# Minibinder variants against a DUF3006 domain-containing protein

A phenylalanine next to the C terminus marks one end of the binding site on the target, a DUF3006 domain-containing protein from Eubacteriales. The site covers a basic helix and neighboring strands rich in charged residues. All structures and binding outcomes here come from a predictive model, not from measurement.

Target sequence: MKYIIDRFEDGNAVCEKEDRTTILVERALLPPQAGEGDVLIYEDGRYLLDSAATLERRKRMEEKRKKLFG

Starting 94-residue minibinder: MSLPEQLAKDLREMVSKMKNILEVSIKVRDGKVRFYGRRYDEKEGESLMINLRIREKDGKLYLESFNASDEDTEFMDKLVESLREIFKKLGVEQ

Predicted complex (target, then binder):
Amino acid sequence: MKYIIDRFEDGNAVCEKEDRTTILVERALLPPQAGEGDVLIYEDGRYLLDSAATLERRKRMEEKRKKLFG
Amino acid sequence: MSLPEQLAKDLREMVSKMKNILEVSIKVRDGKVRFYGRRYDEKEGESLMINLRIREKDGKLYLESFNASDEDTEFMDKLVESLREIFKKLGVEQ
């Protein structure tokens, strides 16, 4: 199951599920390098960073970010 | 009023015109502005979020980070346009 980190708040990550609902995940349960906007996979009781999906999403965010200045 | 405070004021005014806000947080601290918003409308079938971090440096504002929902909806387009107008007004730089 995939999640997107929307933001960090008070030691928790607010994560968006595929169905657009949100959950709180303690930061200690996430990969230490995980950041806002990163894509996670939940497998076998662990949250793992999906590096490929994260990179592709960052590219889409950069395109959207450019519209703020163009 | 400082540039970060003016930005936060403009962002709050922008949000005040919106409907169906699920969550909004606009915080100003130490020359930094953090804006997080989430909106849902069951009739539209969309849950959309935006997360911005902006900081002041040497009397200017800079967009430090940007994260938003992937969906390209009419609402998201209007939100981006409104933000662009605010950024232009206050001189926010990339």

Each variant is built on and compared with the working design, the best so far. Residues belong to the binder unless assigned to the target.

(1) K27E/F66L/E71L/F87Y is predicted to be deleterious. Charge reversal at position 27 in strand 1 removes a salt bridge to target E9. Positions 66 in strand 4 and 87 in helix 2 both stop packing on target L68, while loop position 71 remains marginal. The starting design is kept.

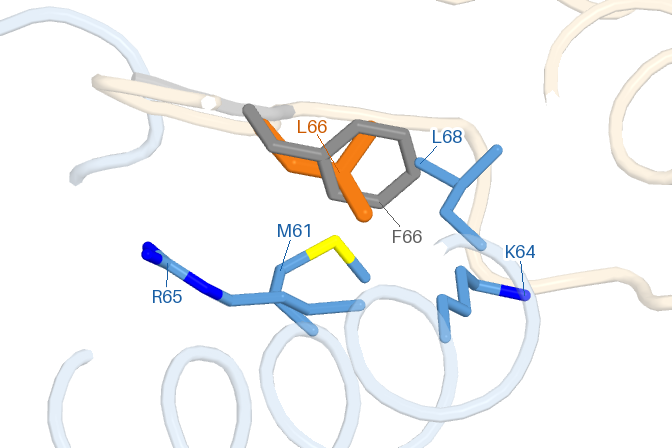
F66L near target M61, K64, R65 and L68, with the old side chain gray, the new one orange and target residues blue. The close-ups each come from a single predicted structure, whose polar contacts are dashed; the text goes by what most predictions agree on, which may be fewer bonds.

(2) M49K/A68D/R84N makes binding much less likely, by the model. K49 in strand 3 pairs with target D6 and E16, D68 with target K64, and N84 hydrogen-bonds to the backbone of target L68. However, R38 loses its salt bridges to target D6 and E16, suggesting that the lysine displaces an existing partner.

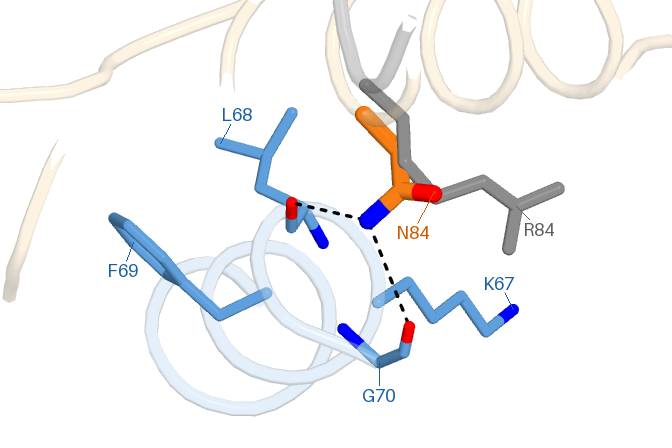
R84N near target K67, L68, F69 and G70.

(3) The model rates S47W/A68V/S69D/R84S as deleterious. W47 in strand 3 replaces a hydrogen bond to the backbone of target R20 with packing, V68 shifts its backbone bond from target R57 to K64, and S84 trades packing on target L68 for a hydrogen bond. A new salt bridge from loop residue D69 to target R57 apparently cannot offset those lost to target D6 and R7.

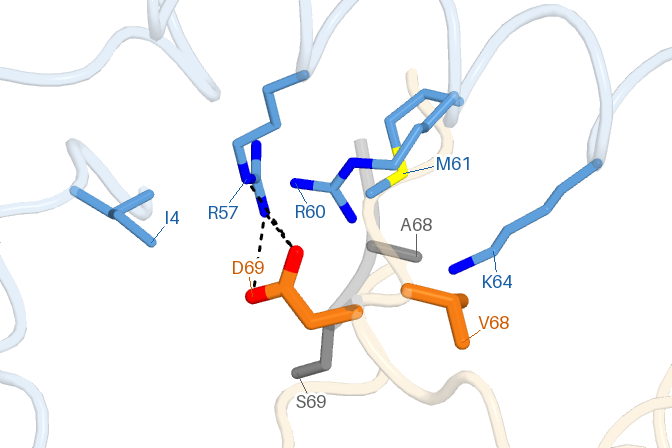
S69D and A68V near target I4, R57, R60, M61 and K64.

(4) E23L/S47D/N67W/S69Y is also predicted to be deleterious. W67 in strand 4 spreads between the target's strands and helix, Y69 packs on target I4, and D47 pairs with target R20. Yet L23 gives up the salt bridge to target R7, and the polar links from N67, A68 and D70 to target R57 disappear. The added bulk may disturb this polar junction.

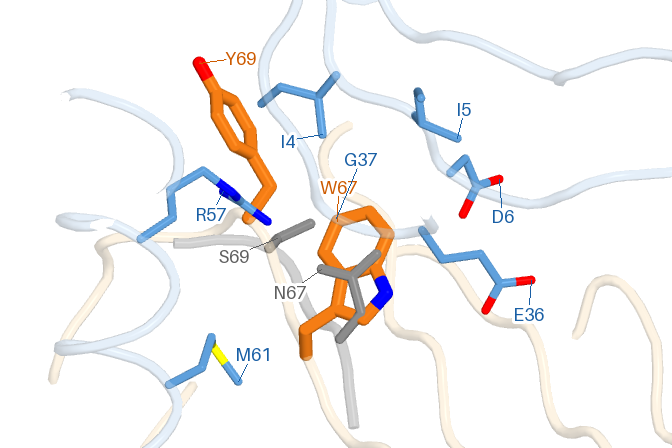
N67W and S69Y near target I4, D6, E36, G37, R57 and M61.

(5) With Y36N/M49Q/L83F/E93D, modelled binding becomes less likely. The short N36 in strand 2 loses the tyrosine's hydrogen bonds to target D6 and R7. Q49 supplies replacements, but the salt bridges of E23 and R38 are lost. Positions 83 and 93 change little at the interface.

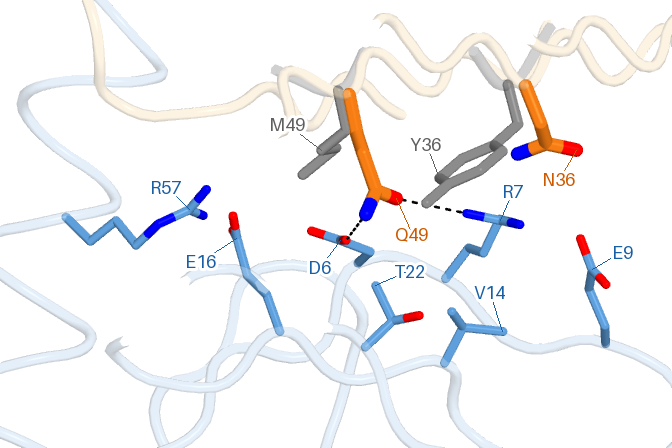
M49Q and Y36N near target D6, R7, E9, E16 and R57.

(6) R38F/M49L/E64N/L83W has a deleterious predicted effect. F38 in strand 2 packs on target R7 but cannot balance the charges of target D6 and E16, a plausible cost. L49 no longer packs on target D6, while N64 and W83 make much the same contacts as their predecessors.

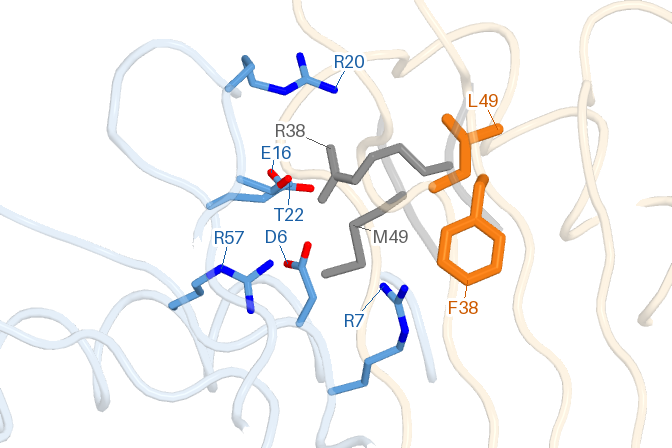
R38F and M49L near target D6, R7, E16 and R20.

(7) K32R/R53K/V80I/L83I is predicted to be beneficial. In helix 2, I80 extends the valine's packing on target K67 to K64 and L68, and I83 stays against target L68. K53 preserves the salt bridge to target E36, and R32 makes no stable contact. Fuller nonpolar packing is a likely explanation, although no mutation is tested alone. This variant becomes the working design.

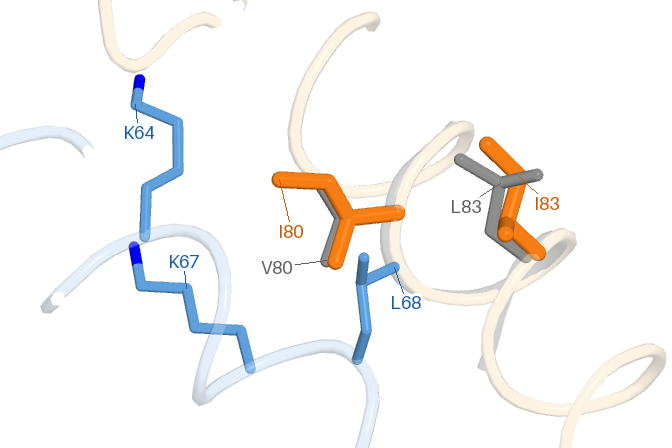
V80I and L83I near target K64, K67 and L68.

(8) By the model, E46Q/E64Q/A68I is less likely to bind. Q46 in strand 3 reduces a salt bridge with target R20 to a hydrogen bond and packing, and Q64 remains peripheral. I68 adds packing on target M61 and K64, but R38 loses target D6 and E16. The lost charge pairs may outweigh the gain.

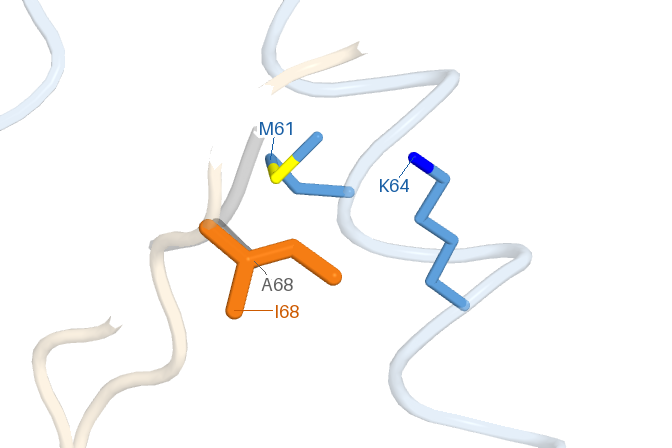
A68I near target M61 and K64.

(9) L48Q/F66V/D70E is more likely to bind, by the model. The longer loop residue E70 keeps the salt bridges to target R57 and R60 and now packs on them, while D72 gains a bridge to target K67. Q48 only grazes target R20. V66 retains just the packing on target R65, so a large ring appears unnecessary there. All three mutations are carried forward.

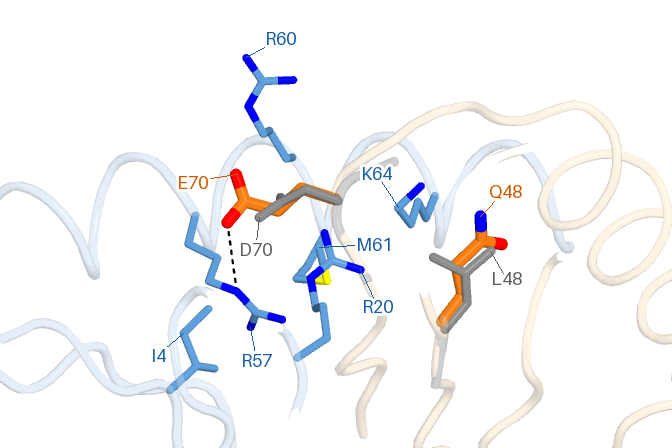
D70E and L48Q near target R20, R57, R60 and K64.

(10) Y36F/K53A/S69D/F87M is predicted to be strongly deleterious. F36 lacks the hydroxyl that bonds to target D6, A53 loses the salt bridge to target E36, and M87 no longer packs on target L68. D69 pairs with target R20 but approaches the like-charged target E16, and the backbone bonds from loop positions 69–71 to target K64 are lost.

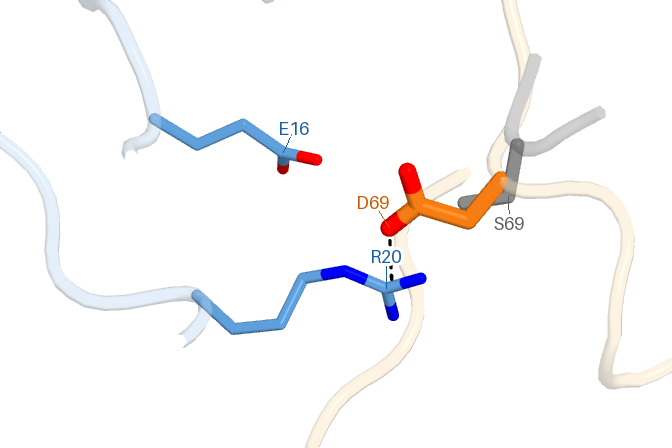
S69D near target E16 and R20.

(11) For E23L/K43E/E46A/S47P, the predicted effect is again strongly deleterious. L23 and A46 cannot form the glutamates' salt bridges to target R7 and R20, and P47 lacks the serine's backbone bond to target R20. E43 makes no stable contact. Weakened attachment to the target's strands may explain the decline.

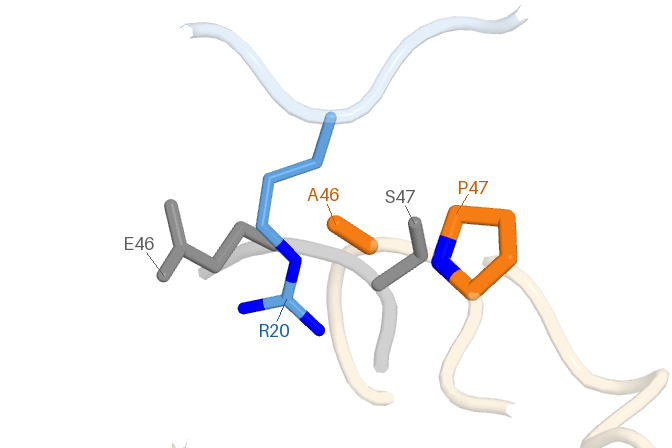
E46A and S47P near target R20.

(12) Y36L/E64K/A68D is far less likely to bind in the model. L36 loses target D6, and position 64 loses its backbone bond to target R65. D68 gains salt bridges to target R57 and K64, but those of E23 and R38 vanish. As in variant 2, a local gain at position 68 accompanies losses along the target's strands.

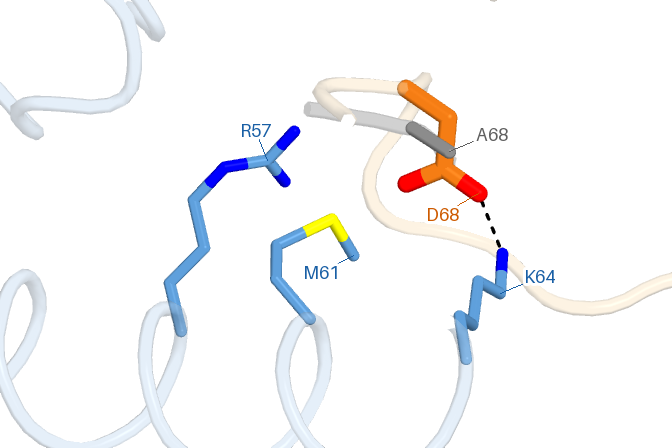
A68D near target R57, M61 and K64.

(13) The model finds S47G/L63F/I80N/F87H strongly deleterious. It cannot place the binder with confidence, so the new contacts are unknown. L63, I80 and F87 previously packed around the end of the target helix, including L68 and F69, and making positions 80 and 87 polar plausibly weakens that patch.

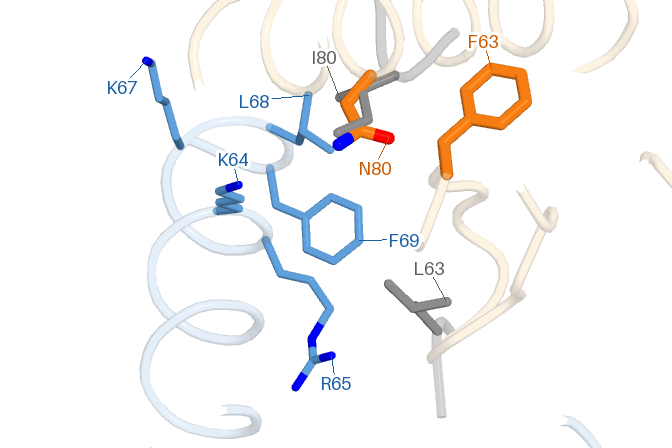
I80N and L63F near target K64, R65, K67, L68 and F69.

(14) N51S/L63Y/E64D/R84V brings a large drop in the predicted likelihood of binding. S51 in strand 3 seems too short to keep the asparagine's hydrogen bonds to target E36 and the D6 backbone. Y63 still packs on target R65 and F69, but both it and D64 lose their backbone bonds to target R65. V84 keeps target L68 and loses G70.

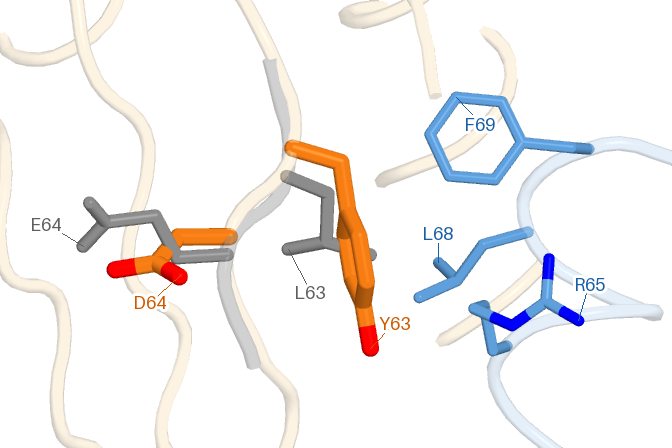
L63Y and E64D near target R65, L68 and F69.

(15) M49Y/E56L/I80Y is predicted to be deleterious. Y49 and Y80 keep their packing and add hydrogen bonds to target R57 and K64, respectively, while L56 makes no stable contact. However, N67 loses its bonds to the backbone of target I5 and D6, and S47 its bond to target R20. The tyrosines may shift the binder slightly.

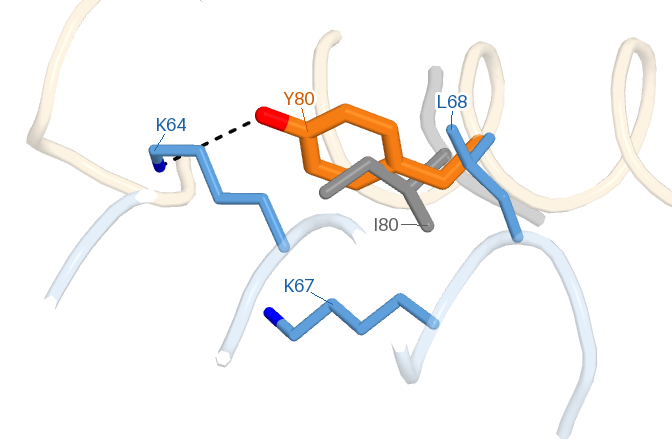
I80Y near target K64, K67 and L68.

(16) E23Y/R39F/S47P/M49F is predicted to be beneficial. Y23 replaces the salt bridge to target R7 with packing and hydrogen-bonds to target E9. F49 packs on target D6 and E16 without displacing R38, and F39 makes no stable contact. P47 packs on target R20 and keeps the backbone bond, unlike in variant 11, so its fit seems to depend on its neighbors. These mutations are carried forward.

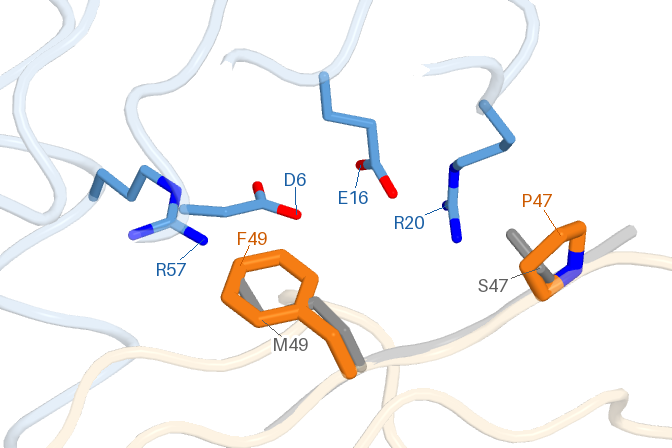
M49F and S47P near target D6, E16, R20 and R57.

Variant 16, which includes the mutations of variants 7 and 9, is the best overall. By the model, it is far more likely to bind than the starting design, and its interface is confidently predicted.

Final sequence: MSLPEQLAKDLREMVSKMKNILYVSIKVRDGRVRFYGRFYDEKEGEPQFINLKIREKDGKLYLESVNASEEDTEFMDKLIESIREIFKKLGVEQ

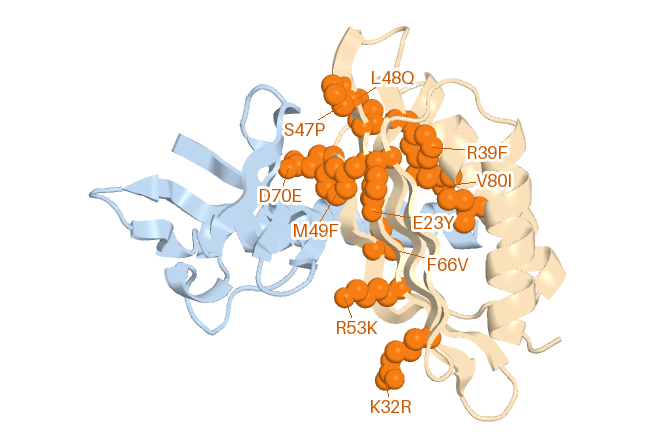
The final complex, with the target pale blue, the binder pale orange and side chains that differ from the start as orange spheres.

Because mutations always come in groups, preferences at single positions are inferences. Along the target's strands, the predictions favor R38 against target D6 and E16, flanked by Y36 and the nonpolar ring of F49. They also favor Y23 against target R7 and E9, E46 and P47 at target R20, and N51 with a basic residue at position 53 for target E36. N67 links the target's strand backbone to its R57.

Along the target helix, the predictions favor acidic residues at positions 70, 72 and 77 for target R57, R60, K64 and K67. Aliphatic L63, I80 and I83, with aromatic F87, cover target L68 and F69. They disfavor larger residues at positions 67–69, a positive charge at 49, polar residues at 80 and 87, and new contacts gained at the expense of R38's salt bridges or the backbone hydrogen bonds.